# Reading the interface of a minibinder against a Tilletia DUF892 family protein

The starting design is a 74-residue minibinder whose three helices sit against a mostly hydrophobic, helical patch on a DUF892 family protein from Tilletia. All structures and binding effects here are computed, not measured.

Target sequence: MPITFDQVQTGLRSLSDRNATITQITNQINVMNTIFQGPKLAQELTGYCQQMSTELLQPLSDEKGTVTDPAKASAVVESVKTFVTVAKKRNDIIVGKFGLLSMFAFHHPVGAALRAMEASGDCLLNQLIGYVPSQAEQLKNLAAEWNTSTEAAVKVYSPTPF

Starting binder: QTLHLSPLTPAELARFREIMQAEDEDALILFINDVYKKEVGYDDPDDLLEPDHPLLIQAFLQAFAQFREAEANQ

Backbone model:
């Protein structure tokens, strides 16, 4: 059975809420709690990727329907706009904590989780472009925004070239 | 102002290990305040430095470096 419109909307909202939680956790990181919170951040990012895969990416990949109703198509675009907006904010906050995380070498597991998230999010947004063909151009622009923000965060957390 | 933390006692190192194993941030803040107060000769248990205070951060980083060295030598 194809993924339903309600399942897509619920999944995007749940991931957007989880992005806000990750932002909150990351904002609370300081010098004294980094030893505890660094691994938790990496685990939260990994769990976020697993949720994205299980609730959206796999169902959309297995049997993709399409949305043709204009009201539903518009609702998906609005959900994707929110999803991208909160993800960009999350990425900016994580970038801001690189100095603290690198003091304890936690930039390695966070960087690995960010790379997994870049791959999963790219796949998801490509699946959503096919899911709402009437909005493909808007969704391509949103995917570009996602990719630009996530690639920037991945580069901050990348190993130094030598 | 520069803090130069004296060596932690074996009891203090054991306490630090317990706090790290429990992942207890509140206990860590209290422990590092106790270590700081002992170092500077200040003993008001109700007057705590906040986790972002520069001297408490120095005390933590120096105490943590000693803890890591002690763990590596066992």
């Amino acid at each position: 059975m194809p993924i339903t419109f309600d399942q897509v909307q619920t999944g995007l909202r749940s991931l957007s809420d989880r992005n806000a939680t990750i932002t909150q956790i990351t904002n609370q990181i300081n010098v004294m709690n980094t030893i505890f919170q660094g691994p938790k951040l990496a685990q939260e990012l990994t769990g976020y990727c697993q949720q994205m895969s299980t609730e959206l990416l796999q169902p959309l990949s297995d049997e993709k329907g399409t949305v043709t109703d204009p009201a539903k198509a518009s609702a998906v675009v609005e959900s994707v706009k929110t999803f991208v907006t909160v993800a960009k904010k999350r990425n900016d906050i994580i970038v801001g904590k690189f100095g603290l995380l690198s003091m304890f070498a936690f930039h390695h597991p966070v960087g690995a989780a960010l790379r997994a998230m870049e791959a999963s999010g790219d796949c998801l947004l490509n699946q959503l472009i096919g899911y709402v063909p009437s909005q493909a151009e808007q969704l391509k622009n949103l995917a570009a925004e996602w990719n630009t923000s996530t690639e920037a965060a991945v580069k901050v957390y990348s190993p130094t070239p030598f | 102002q520069t803090l130069h933390l004296s060596p932690l006692t074996p009891a203090e190192l054991a306490r630090f290990r317990e706090i790290m194993q429990a992942e207890d941030e509140d206990a860590l803040i209290l422990f590092i305040n106790d270590v700081y107060k002992k170092e500077v000769g200040y003993d008001d248990p109700d007057d705590l430095l906040e986790p972002d205070h520069p001297l408490l951060i120095q005390a933590f980083l120096q105490a943590f470096a000693q803890f890591r060295e002690a763990e590596a030598n066992q």

Binder M20, in helix 1, rests on target I35 and F36, and E23 in the following loop also meets F36. In helix 2, E25 hydrogen-bonds to target N33 and touches F36, L28 spans target M32 and F36, and I32 meets target M32. Helix 3 lays L56, I57, F60, L61 and F64 across target V31, M32, I35, M103 and F104.

## 1. I19L and L56E

The first mutant combines I19L in helix 1 with L56E in helix 3. I19 only grazes target F36, while L56 rests on target M32. Carrying both edits, the binder is predicted to interact more weakly than the start, so neither is kept. No reliable pose emerges. A charge beside methionine is a plausible cause, but the two edits cannot be separated.

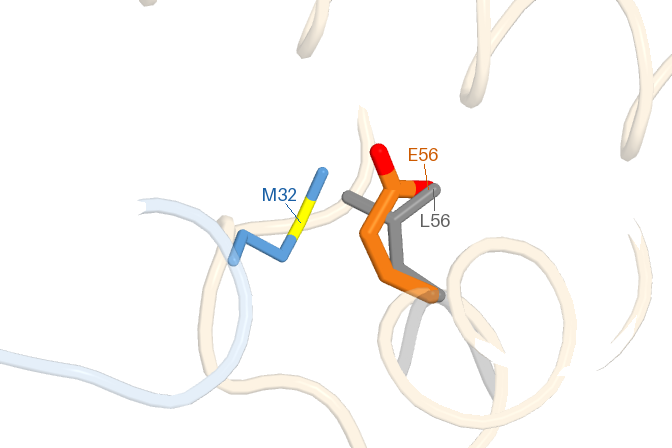
L56E is overlaid on the earlier pose near target M32, with the old side chain gray, the new one orange and the target blue. In every panel, a dashed line is a polar contact in that particular model; some don't hold up in repeat predictions, and the text doesn't count them.

## 2. P51F

Binder P51 lies in a loop, just brushing target M32. Binding is evaluated for P51F, which is predicted to hurt, and proline stays. The mutant cannot be placed with confidence, so contacts offer no explanation. The loop may need proline's rigidity or lack room for a phenyl ring.

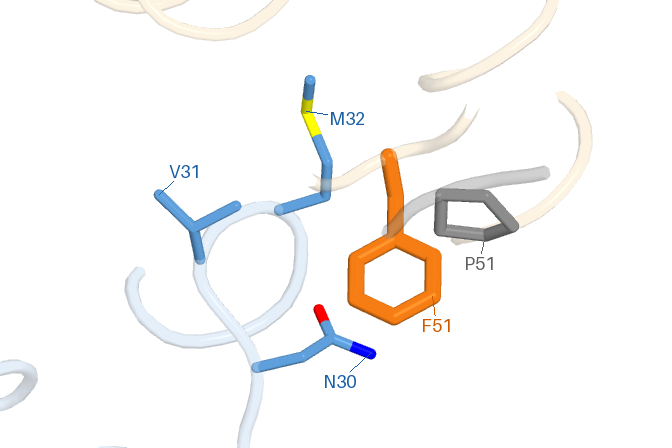
P51F is shown with target N30, V31 and M32.

## 3. L56Y

This edit puts tyrosine in place of the helix 3 leucine that touches target M32. In the L56Y mutant, the modelled bond with the target is weaker than in the starting design, which remains the best design so far. The pose is again uncertain. Possibly the polar hydroxyl is poorly accommodated in this greasy spot.

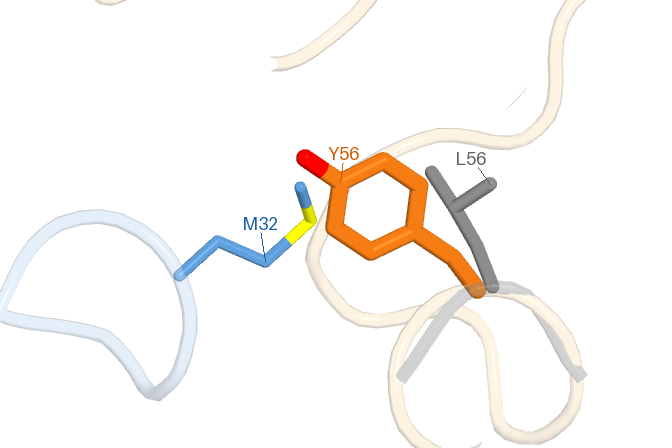
L56Y is overlaid on the earlier pose beside target M32.

## 4. M20Y

Binder M20 reaches from helix 1 to target I35 and F36. Carrying M20Y, the binder forms a far stronger predicted interaction, and this becomes the best design so far. Y20 lies against target I35, while binder I57 loses target V31. The contacts alone don't explain so large a gain, though a rigid ring may fill the space better than flexible methionine.

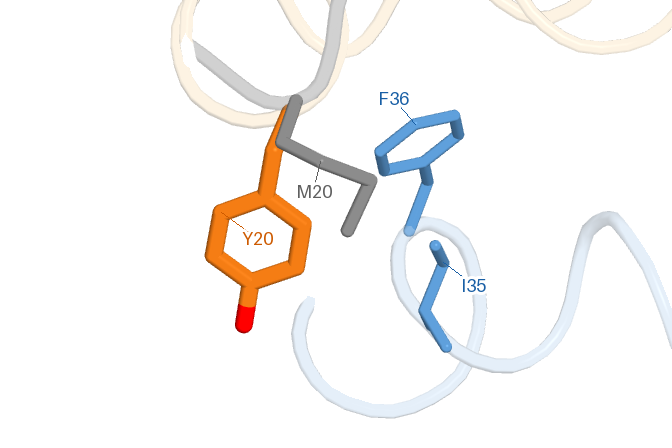
M20Y is shown with target I35 and F36.

## 5. F60D

F60, in binder helix 3, now touches target V31, M32, I35 and F104. Swapping it for aspartate hurts computed binding, so F60 stays. D60 keeps only target M32 and F104, and binder I32 leaves M32. Binder F16 and L28 gain target I35, and binder E25 hydrogen-bonds to target N30, but these additions probably cannot pay for a carboxylate in the hydrophobic center.

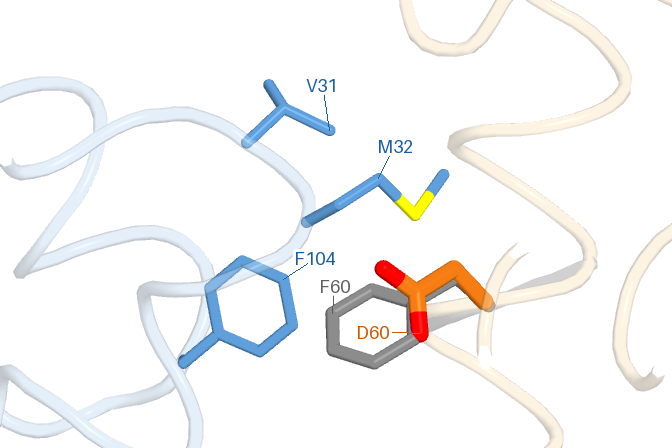
F60D is shown with target V31, M32 and F104, with the old binder overlaid on the new pose.

## 6. L56F

Binder L56, against target M32, now becomes phenylalanine. In this mutant, predicted binding is about as strong as in the best design so far, which stays unchanged. F56 still meets M32. Binder F16 gains target I35, Y20 hydrogen-bonds to that residue's backbone, and P51 gains target M32, while I32 loses target M32 and F60 loses target V31. The shifts may cancel. Tolerance of this ring suggests that tyrosine's problem here is its hydroxyl.

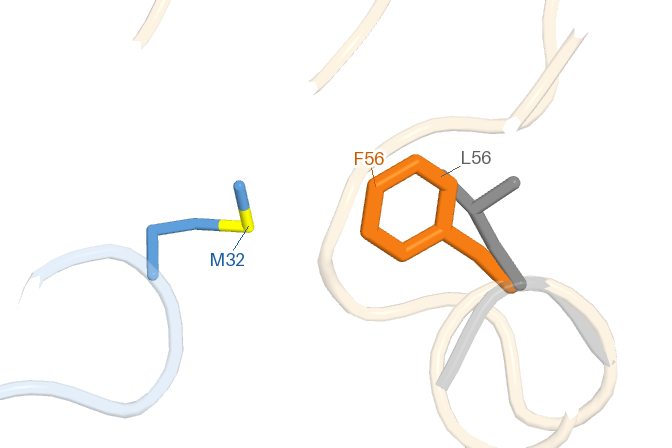
L56F is shown beside target M32, with the old binder overlaid on the new pose.

## 7. L61V

L61, in binder helix 3, contacts target V31 and M103. With L61V, the binder is predicted to hold the target more strongly than the best design so far, and the edit joins M20Y. V61 meets target M103 and F104. Binder F16 and L28 pick up target I35 and P51 picks up target M32, while I32 and F60 lose target M32 and V31, respectively. The shorter side chain may let the whole face settle more snugly.

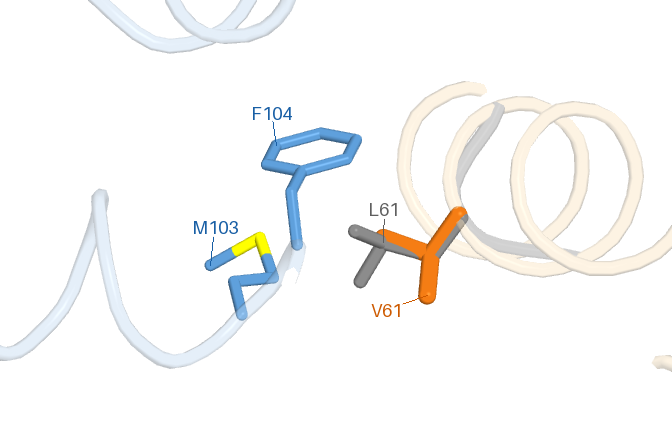
L61V is shown with target M103 and F104, with the old binder overlaid on the new pose.

## 8. E25D

Binder E25, in helix 2, leans on target N33. Shortening it to aspartate hurts modelled binding, and the edit is dropped. D25 only skims target M32, N33 and F36. Since the charge is unchanged, the likely loss is side-chain surface to pack against the target.

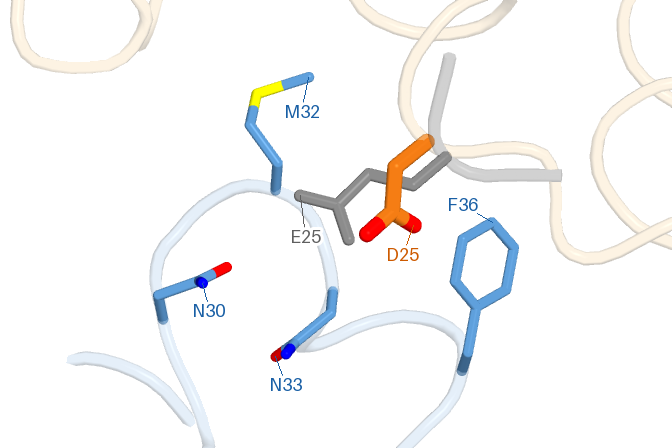
E25D is shown with target N30, M32, N33 and F36.

## 9. A27E

A27, also in binder helix 2, makes no lasting contact with the target. In the A27E mutant, the computed bond is about as strong as in the best design so far, so alanine stays. Glutamate finds no partner on the target either, and presumably faces solvent.

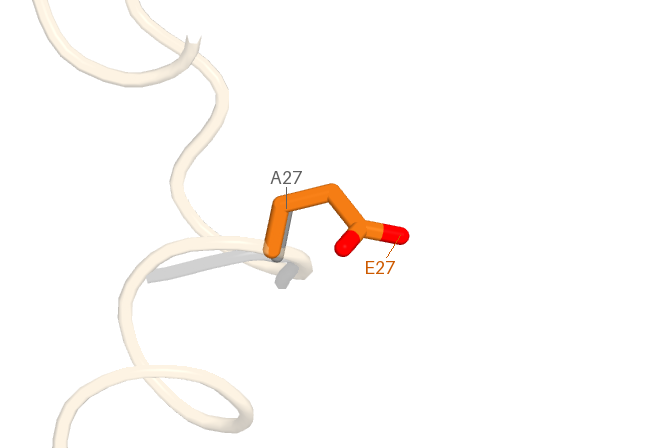
A27E is shown with no target residue close enough to draw.

## 10. P10E

Binder P10 sits in helix 1, away from the interface. Carrying P10E, the binder roughly matches the best design so far in predicted binding, and the edit is not adopted. E10 also stays clear of the target, which probably explains the indifference.

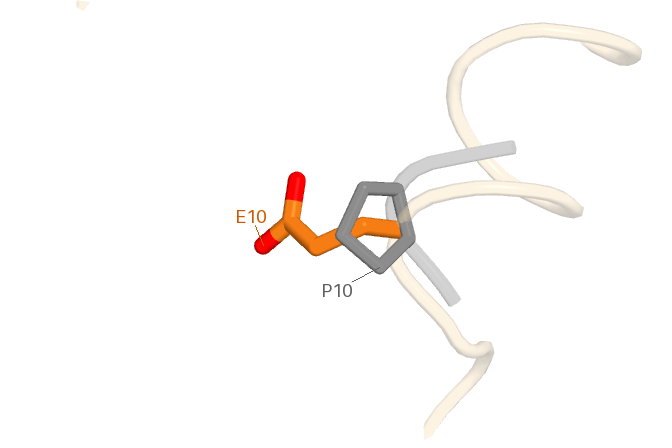
P10E is shown without target residues, as none lies nearby.

## 11. I19V

Binder I19 makes only glancing contact with target F36 from helix 1. Trimming it to valine neither helps nor hurts predicted binding appreciably, so isoleucine remains. V19 grazes F36 in the same way, suggesting that the missing methyl group contributes little.

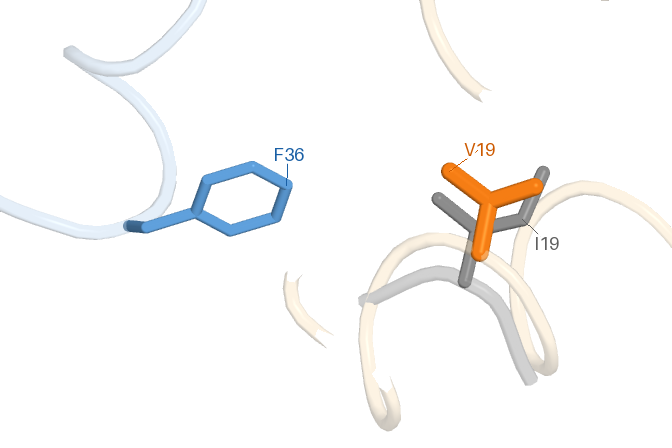
I19V is shown beside target F36.

## 12. E23H and E25P

Binder loop residue E23 rests on target F36 and forms a salt bridge with target K40, while binder E25 touches target N33. In the mutant with E23H and E25P, modelled binding is far weaker than in the best design so far, and both are discarded. H23 keeps F36 but loses the salt bridge, and P25 merely brushes target M32 and F36, although binder F60 regains target V31. Lost charge pairing, lost packing and proline's backbone constraints could all contribute.

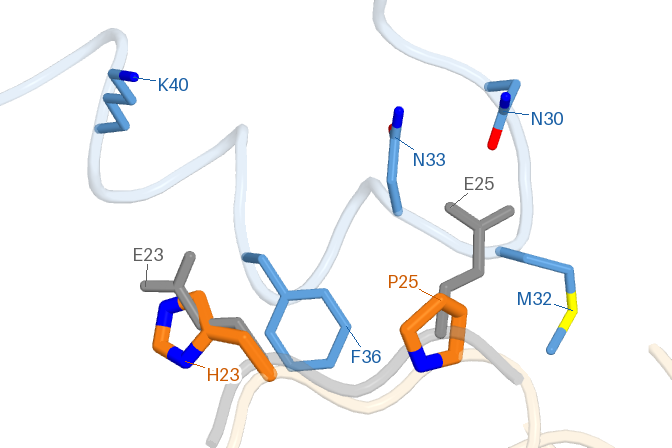
E23H and E25P are shown with target N30, M32, N33, F36 and K40.

## 13. I29W and L56F

Binder I29, in helix 2, sits against target M32, which L56 in helix 3 now hardly reaches. Carrying I29W and L56F, the binder forms a stronger predicted interaction than the best design so far, and both edits go forward. Both rings contact M32, and binder F60 recovers target V31. Aromatic rings pair well with methionine's polarizable sulfur, which may explain the gain. L56F alone is about neutral on an earlier background, but I29W is never tried alone, so the credit belongs to the pair.

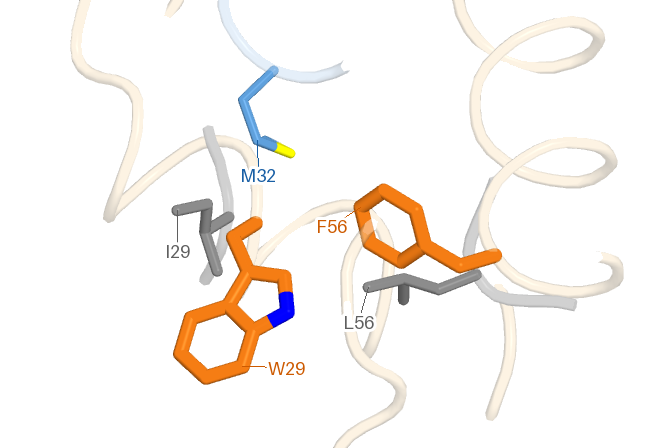
I29W and L56F are shown with target M32.

## 14. E23D and R68D

Binder E23 touches target F36 and pairs with K40, while R68 in helix 3 hydrogen-bonds to the backbone of target F104. Binding is evaluated for E23D with R68D, and the combination is predicted to hurt, so neither is kept. D23 retains F36 without the salt bridge, and D68 has no stable contact. Aspartate is probably too short to reach the lysine and cannot donate arginine's hydrogen bond. Either loss could be responsible.

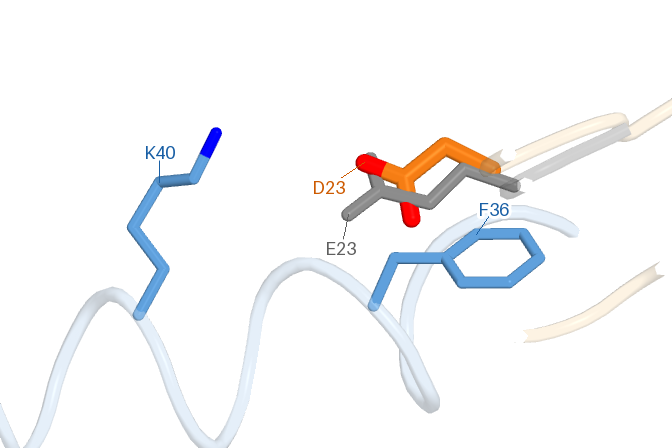
E23D is shown with target F36 and K40.

## 15. F16D

F16, in binder helix 1, lies against target I35. In the F16D mutant, the predicted bond is far weaker than in the best design so far, and phenylalanine stays. D16 no longer engages the target, and binder L28 also loses I35. The ring likely both covers I35 and supports neighboring binder side chains, which a small charged residue would do poorly.

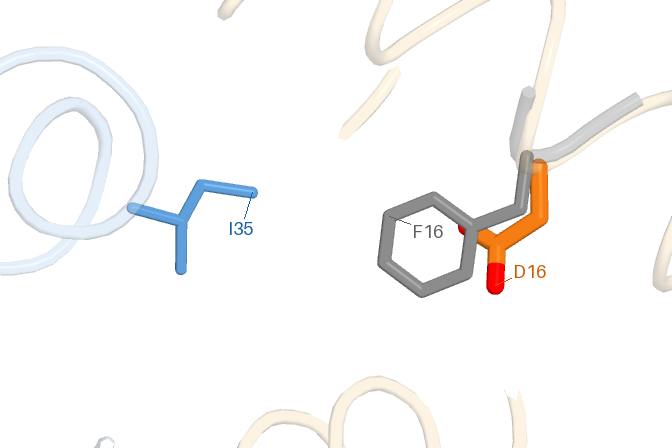
F16D is shown beside target I35.

## 16. E25I

Binder E25 now rests on target N33 and F36. With E25I, the binder's computed interaction about matches that of the best design so far, so glutamate is retained. I25 contacts target M32, N33 and F36. Taken with E25D, this suggests that packing matters more here than negative charge.

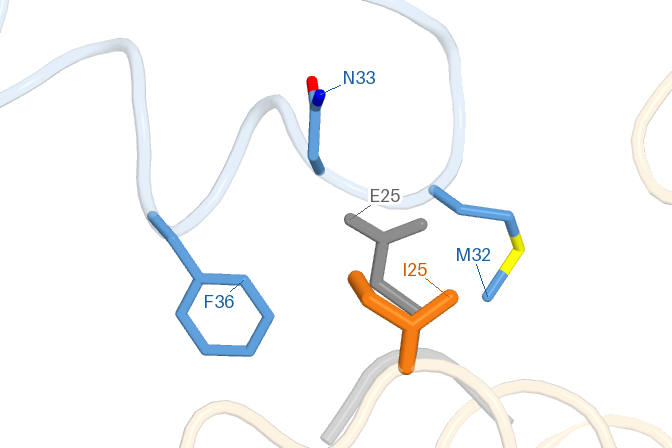
E25I is shown with target M32, N33 and F36.

## What this target wants from a binder

The best design overall is mutant 13, carrying M20Y, I29W, L56F and L61V. Its interface is confidently modelled, and its predicted binding is far stronger than the start's.

Final binder: QTLHLSPLTPAELARFREIYQAEDEDALWLFINDVYKKEVGYDDPDDLLEPDHPLFIQAFVQAFAQFREAEANQ

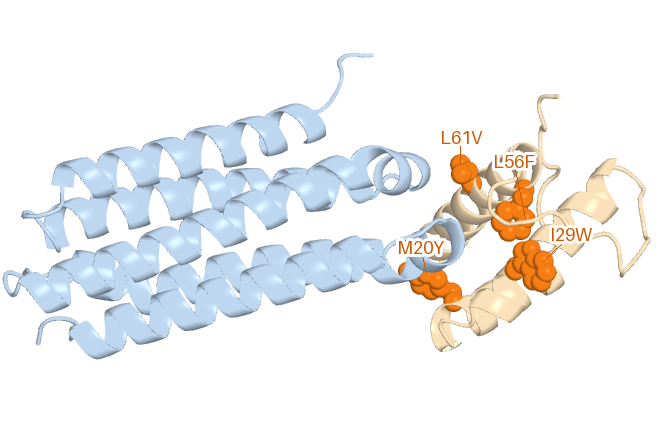
The final complex is shown with the target pale blue, the binder pale orange and side chains that differ from the start as orange spheres.

The predictions favor a hydrophobic, aromatic-rich face. Binder F16, Y20 and L28 cover target I35, with the latter two also on F36. Binder W29 and F56 flank target M32, and F60 spans target V31, M32, I35 and F104. Binder F64 extends the cover to target F106, though it is never varied. Bigger is not always preferred: beside target M103 and F104, valine fares better than leucine at binder position 61.

At the rim, the predictions favor keeping binder E23 for target K40 and binder R68 for the backbone of target F104, although both are tested only in double mutants. Binder position 25 seems to need enough side chain to lean on target N33, which glutamate and isoleucine both supply. The edits tried singly at binder positions 10, 19 and 27 make little difference.

The modelled results argue against charges at binder positions 16 and 60, tyrosine and probably glutamate at 56, phenylalanine in place of loop P51, and shortening the rim side chains to aspartate.